Researcher: The target is a 4Fe-4S ferredoxin from a Candidatus Bathyarchaeota archaeon: MCPRLLSTAVNSKLLRDKHLLLYSKCIEHEHPEILRRFKEGKTALSVCLTEEHINDIGFKLATILLMAKPKEITILTMDGSPHCIQLHFATRQAKRLTNSKTKINHHVIEKGKVYQIEDTTIRTARHLTEIQQMKDRQQQ

The starting nanobody, numbered sequentially rather than by an antibody scheme, is: QVQLQESGGGLVQAGGSLRLSCAASGSVTSSDLMGWYRQAPGKQREFVAISGRYGTLYAGSVKGRFTISRDNAKNTVYLQMNSLEPEDTAVYYCNVIKGFGEYWGQGTQVTVSA

Computed backbone of the complex, before any changes:
């Protein structure tokens, strides 16, 4: 079992200048083989978004970005989960609010397949009017 | 649904101190994040300090000189700014982060003369 994000000390040698994997905990049971591949070369930290408050997660992420300054963070979640998508939002928000230079990569699992998601897609996912306008243009 | 009112800005000589206050109206709880940002002319708005449920966080440039504090009963956050430098000159913005909602005050000018 990988340690939880909220239980991990910010000054841990496991975090400094490392490539971090932040993943939703349900993946341990739903897609263990995908998780195993993503863990390679990374320091993996789990997040349980049904039990943990998003503002606490956001604060911890901001602290990690400022104090540990990891080289890269990979986010891995289940697509379609309203709890999982919050990890993508919180990480993006923490990076923006701290002006961090850490590289953030977003991935989701849908029907057993992994998709890399662009940062602008994460932003757009909070803006229903933009999504509706995109749909309207496609139907013209 | 959160309105923010900053106060306490002004002109001060280098080495001096100021205390900023920010009162929030509306629904703010102890699990919401309250913080301070600043923007100097021609620069990007930058993080100064944030207060969460279990701790505080400071930008490296202000750590040791600035102290954020919070009165949850009054929905008010403070920024005590000591040992001010001309580089601290900026408009200081209070904010509240509630989930992913970001609420910002109108800003208060702090000017530090040499």
């Amino acid at each position: 079992m990988c340690p939880r994000l909220l239980s991990t000390a910010v000054n841990s040698k496991l975090l400094r200048d490392k490539h971090l994997l932040l993943y939703s905990k349900c993946i341990e049971h739903e897609h263990p083989e995908i998780l195993r591949r993503f863990k390679e070369g990374k320091t993996a930290l789990s997040v349980c978004l049904t039990e943990e408050h998003i503002n606490d997660i956001g604060f911890k992420l901001a602290t990690i970005l400022l104090m540990a300054k990891p080289k890269e963070i990979t986010i891995l979640t289940m697509d379609g989960s309203p709890h999982c998508i919050q990890l993508h939002f919180a990480t993006r928000q923490a990076k923006r609010l701290t002006n961090s230079k850490t590289k953030i990569n977003h991935h989701v699992i849908e029907k057993g397949k992994v998709y890399q998601i662009e940062d602008t897609t994460i932003r757009t996912a909070r803006h229903l009017t933009e999504i509706q306008q995109m749909k309207d243009r496609q139907q013209q | 649904q959160v309105q923010l009112q900053e106060s306490g800005g002004g002109l001060v000589q280098a080495g001096g101190s100021l205390r900023l206050s920010c009162a929030a109206s509306g629904s703010v709880t102890s699990s919401d994040l309250m913080g301070w940002y600043r923007q100097a002319p021609g620069k990007q708005r930058e993080f100064v300090a944030i207060s969460g449920r279990y701790g505080t966080l400071y930008a490296g440039s202000v750590k040791g000189r600035f102290t954020i504090s919070r009165d949850n009963a009054k929905n008010t956050v403070y920024l005590q700014m000591n040992s001010l430098e001309p580089e601290d000159t900026a408009v200081y913005y209070c904010n509240v982060i509630k989930g992913f909602g970001e609420y910002w005050g109108q800003g208060t000018q702090v000017t530090v003369s040499a």

Modeller: All structures and binding outcomes here are computed predictions, not measurements.

Researcher: How does the nanobody fare with Thr56→Val in CDR2 and Phe100→Leu in CDR3?

Modeller: It scores far above the start and becomes the baseline. Leu100 keeps phenylalanine's packing against target Ile54, Gln86, Phe89 and Ala90 and its backbone hydrogen bond to Arg126, adding another to Gln93. Binder Glu102 and Trp104 gain packing against target Gln93 and Leu97, respectively. Position 56 only grazes target Phe59 either way. The smaller leucine may seat the loop better, though neither replacement is tested alone.

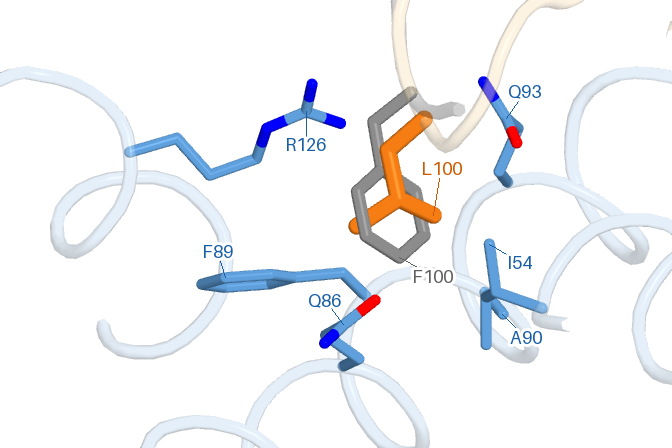
Phe100→Leu, with the old side chain gray, the new one orange, and target residues including Ile54, Phe89 and Gln93 blue. Each close-up shows one of several predicted models, with close polar atoms joined by dashes; the description keeps to bonds found in a majority of the models.

Researcher: What about Leu100→Trp?

Modeller: That is a large predicted loss. Leucine fits among target Ile54, Phe89 and Ala90, whereas the tryptophan candidate has no reliable placement. Its double ring is probably too bulky for that space.

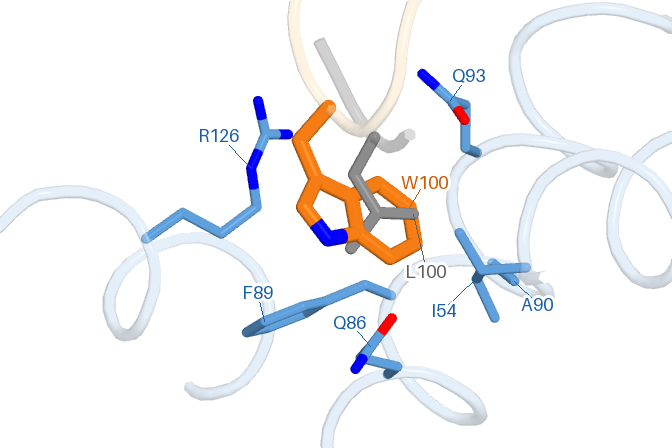
Leu100→Trp among target Ile54, Gln86, Phe89 and Ala90.

Researcher: And Leu33→Thr in CDR1, with Tyr54→Met in CDR2 and Leu100→Tyr?

Modeller: This candidate ranks far lower, and its pose is uncertain. In the baseline, Leu33 rests against target Asn55 and Phe59, and Tyr54 against target Asp56. Tyrosine could crowd Leu100's site, but the three effects cannot be separated.

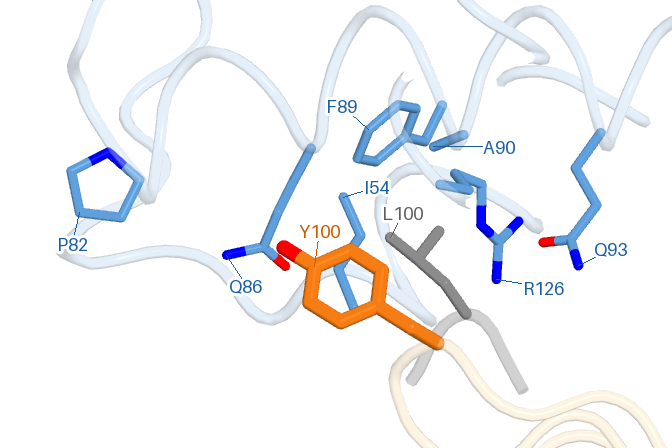
Leu100→Tyr overlaid on the baseline pose, near target Pro82, Gln86 and Phe89.

Researcher: Suppose the reversal Val56→Thr comes with Glu102→Gly in CDR3?

Modeller: The pair scores far below the baseline, with no dependable pose. Position 56 has little contact to lose, but Glu102 makes a hydrogen bond to target Gln93 and a salt bridge with target Arg96. Glycine removes the carboxylate, making it the likelier cause.

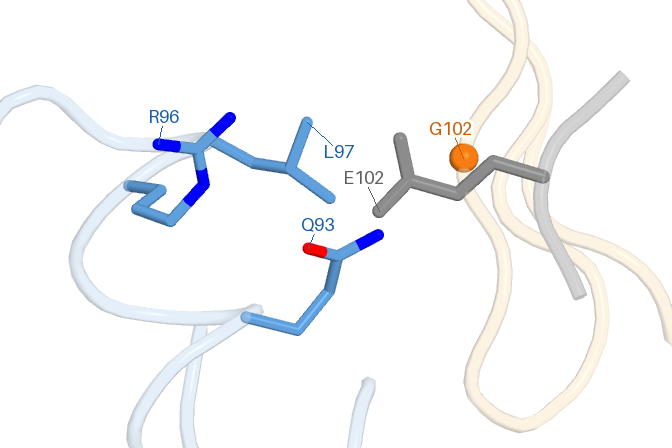
Glu102→Gly beside target Gln93, Arg96 and Leu97.

Researcher: What does Tyr54→Leu do alone?

Modeller: It brings a predicted gain and joins the baseline. Tyrosine lies against target Asp56; leucine keeps that contact and also reaches target Phe59. Its branched, nonpolar side chain plausibly covers that aromatic ring better.

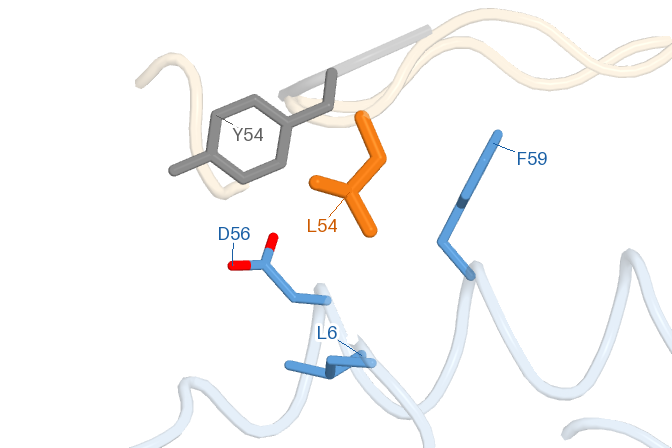
Tyr54→Leu with target Leu6, Asp56 and Phe59.

Researcher: How about Ser31→His in CDR1, Leu54→Ile and Leu100→Ile?

Modeller: They rank about level with the baseline, which stays. Position 31 still meets target His53, and position 54 still meets target Asp56 and Phe59. Ile100 loses target Ile54 and Gln86 and trades the Arg126 hydrogen bond for packing, while binder Ile97 picks up target Gln93. Those shifts may offset one another.

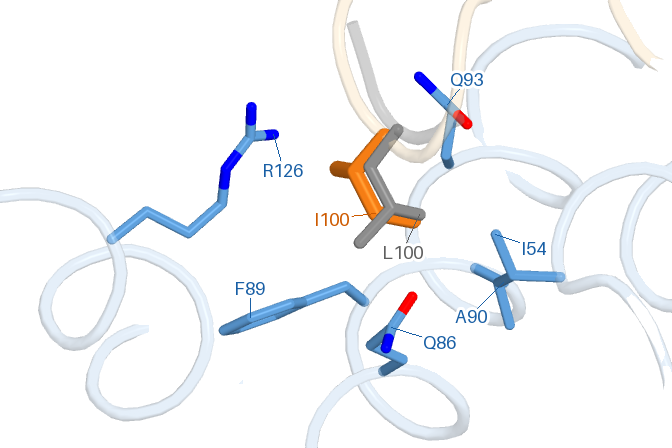
Leu100→Ile among target Ile54, Gln86, Phe89 and Arg126.

Researcher: What happens with Leu33→Glu?

Modeller: The candidate scores far below the baseline. Leucine's packing against target Asn55 and Phe59 gives way to an unresolved pose. Burying a carboxylate beside that phenylalanine would probably cost hydration with no positive partner to compensate.

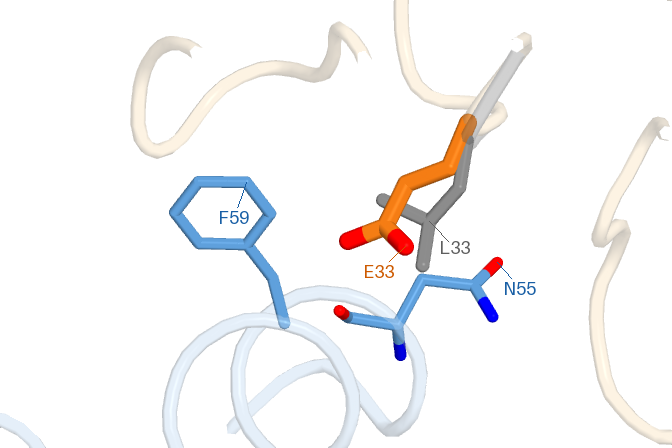
Leu33→Glu overlaid on the baseline pose, beside target Asn55 and Phe59.

Researcher: And Val56→Ile together with Ile97→Glu in CDR3?

Modeller: The predicted loss is large, and the nanobody cannot be placed confidently. In the baseline, Val56 only brushes target Phe59, while Ile97 packs against target Leu97. A charge at that hydrophobic contact is a plausible cause, though not an isolated one.

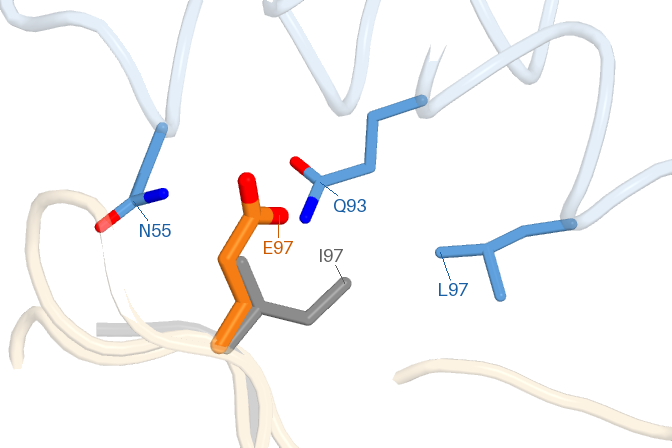
Ile97→Glu overlaid on the baseline pose, near target Asn55, Gln93 and Leu97.

Researcher: Where does Gly101→Asp in CDR3 rank?

Modeller: About the same, so it is not carried forward. Glycine has no persistent target contact, and aspartate only skims target Arg126. Binder Arg45 loses a like-charge approach to target Arg96, but binder Leu100 loses its packing against target Gln86, perhaps an even trade.

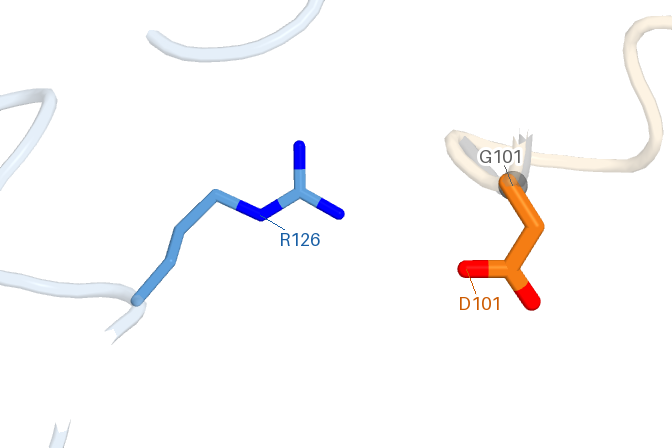
Gly101→Asp near target Arg126.

Researcher: What about Leu33→Tyr?

Modeller: It ranks lower than the baseline. Tyrosine retains target Asn55 and Phe59 and adds Gly58, but binder Leu57 in CDR2 loses target Phe59 and Ala62. The larger ring seems to win its contact at a neighbour's expense.

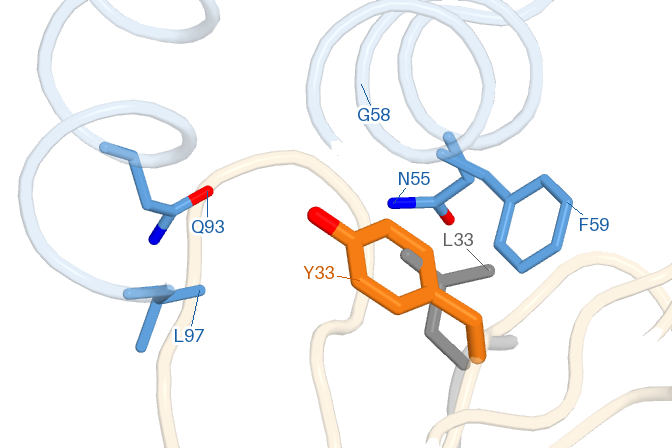
Leu33→Tyr beside target Asn55, Gly58 and Phe59.

Researcher: And Leu33→Phe combined with Gly99→Val in CDR3?

Modeller: That gives a large predicted loss, without a trustworthy pose. Phenylalanine may crowd the packing around target Phe59. Binder Gly99 hydrogen-bonds through its backbone to target Asn55, and a branched side chain could obstruct that close approach. Either or both could be responsible.

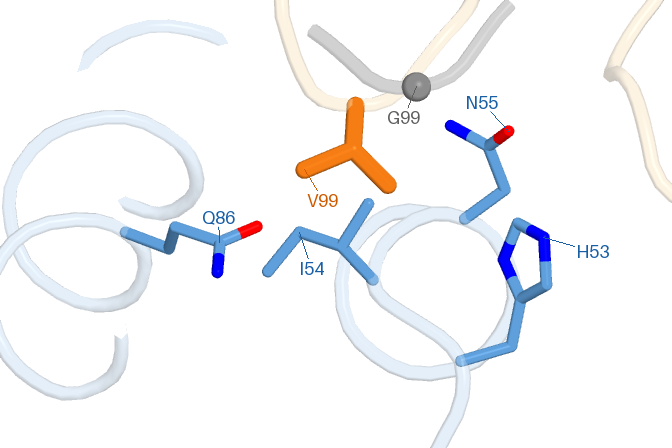
Gly99→Val overlaid on the baseline pose, near target His53, Ile54, Asn55 and Gln86.

Researcher: How do Ser31→Arg and Glu102→Arg fare?

Modeller: Together they score far below the baseline. Arg31 keeps target His53 and adds a backbone hydrogen bond to Asn55 and a salt bridge with Asp56. Arg102, however, loses the hydrogen bond to target Gln93 and the Leu97 contact, and faces Arg96 with a like charge instead of a salt bridge. Binder Leu100 also loses target Ile54, and binder Arg45 its backbone bond to target Asn99. The charge reversal probably outweighs anything gained at 31.

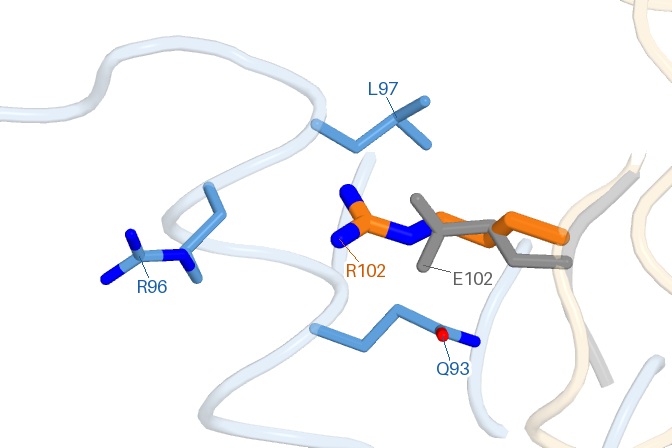
Glu102→Arg beside target Gln93, Arg96 and Leu97.

Researcher: What if Leu33→Glu is paired with Gly55→Glu in CDR2?

Modeller: This candidate ranks far lower, and no clear pose emerges. Leu33 packs against target Phe59 and Gly55 lies at its edge, so both replacements would bring charge near a nonpolar ring. Glu33 alone already causes a large predicted loss, leaving the effect of Glu55 unknown.

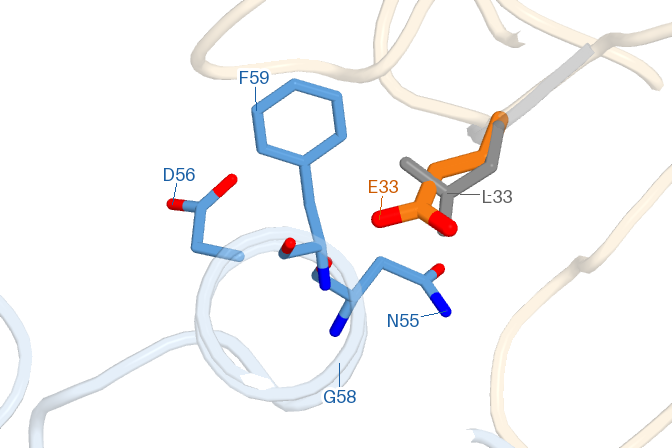
Leu33→Glu overlaid on the baseline pose, with target Asn55, Asp56, Gly58 and Phe59.

Researcher: And Ile50→Phe in CDR2 with Gly99→Pro?

Modeller: They score far below the baseline, with the placement in doubt. Phenylalanine may be too large where Ile50 meets target Phe59. Proline restricts the backbone and lacks an amide hydrogen, which could disrupt Gly99's bond to target Asn55.

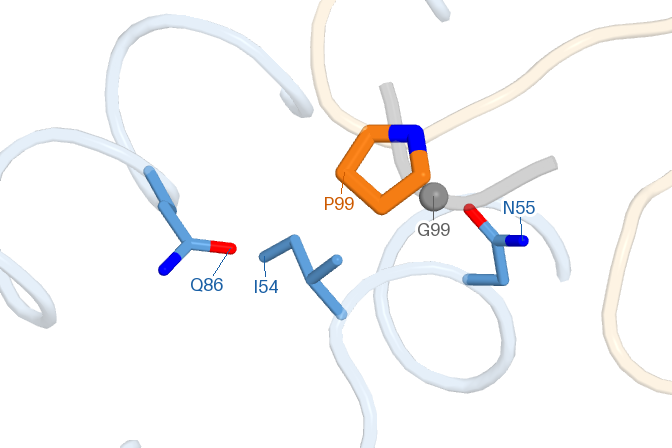
Gly99→Pro near target Ile54, Asn55 and Gln86.

Researcher: What about Ser31→Tyr with Ile50→Leu and Tyr58→Ser in CDR2?

Modeller: This candidate ranks higher and becomes the baseline. Tyr31 keeps the contact with target His53, and Leu50 the one with target Phe59. Ser58 lightly touches target Leu66 and Met67, where tyrosine has no lasting contact. Such similar contacts do not explain the gain or single out a replacement.

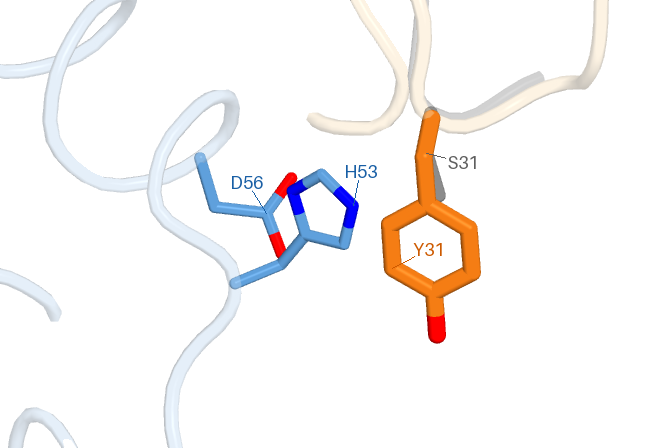
Ser31→Tyr beside target His53 and Asp56.

Researcher: And Tyr31→Asp, Ser58→Tyr and Glu102→Pro?

Modeller: The result is a large predicted loss, with no settled pose. The replacements remove the ring against target His53, the serine near target Leu66 and Met67, and the carboxylate serving target Gln93 and Arg96. Every candidate lacking Glu102 ranks far lower, which suggests it matters, although each carries other changes.

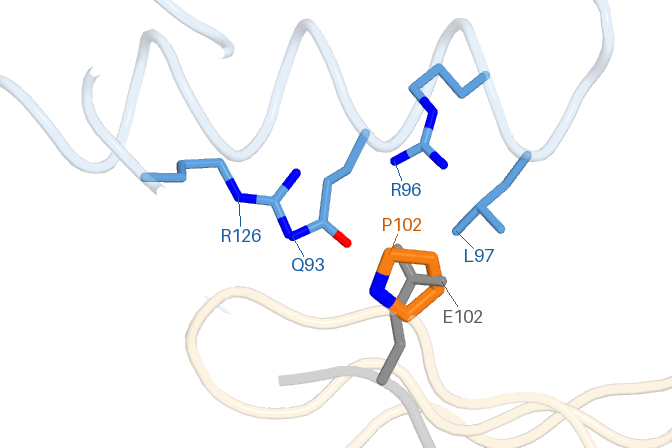
Glu102→Pro with target Gln93, Arg96, Leu97 and Arg126.

Researcher: Which design ranks highest overall?

Modeller: The one carrying Ser31→Tyr, Ile50→Leu, Tyr54→Leu, Thr56→Val, Tyr58→Ser and Phe100→Leu. It scores far above the start and has a confidently predicted interface: QVQLQESGGGLVQAGGSLRLSCAASGSVTSYDLMGWYRQAPGKQREFVALSGRLGVLSAGSVKGRFTISRDNAKNTVYLQMNSLEPEDTAVYYCNVIKGLGEYWGQGTQVTVSA

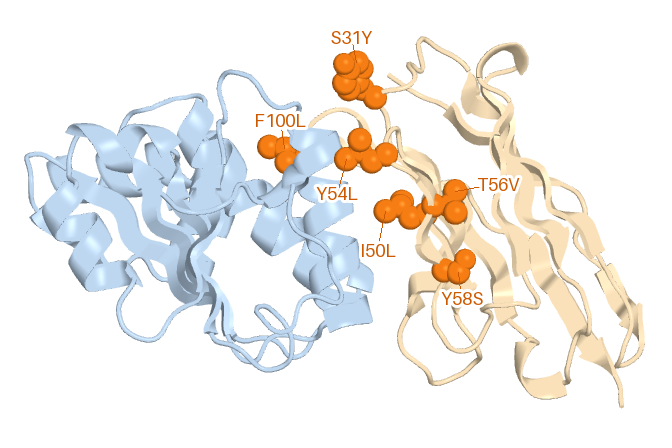
The whole final complex, with the target pale blue, the binder pale orange and side chains that differ from the start as orange spheres.

Researcher: What does this target want from a binder?

Modeller: The predictions favor medium-sized aliphatic side chains around target Phe59, supplied by binder Leu33, Leu50, Leu54 and Leu57. They also favor leucine at binder position 100, against target Ile54, Gln86, Phe89 and Ala90, with isoleucine apparently tolerated. Binder aromatics sit elsewhere: Tyr31 on target His53, framework Phe47 on target Leu66, and framework Tyr37 and Trp104 on target Leu97.

The favored polar contacts pair binder Glu102 with target Gln93 and Arg96, binder Arg53 with target Asp56, and the backbone of binder Gly99 with target Asn55.

Single replacements argue against glutamate or tyrosine at binder position 33 and tryptophan at 100. Combined replacements argue, less directly, against putting a negative charge at 97, replacing Gly99 or giving up the acid at 102.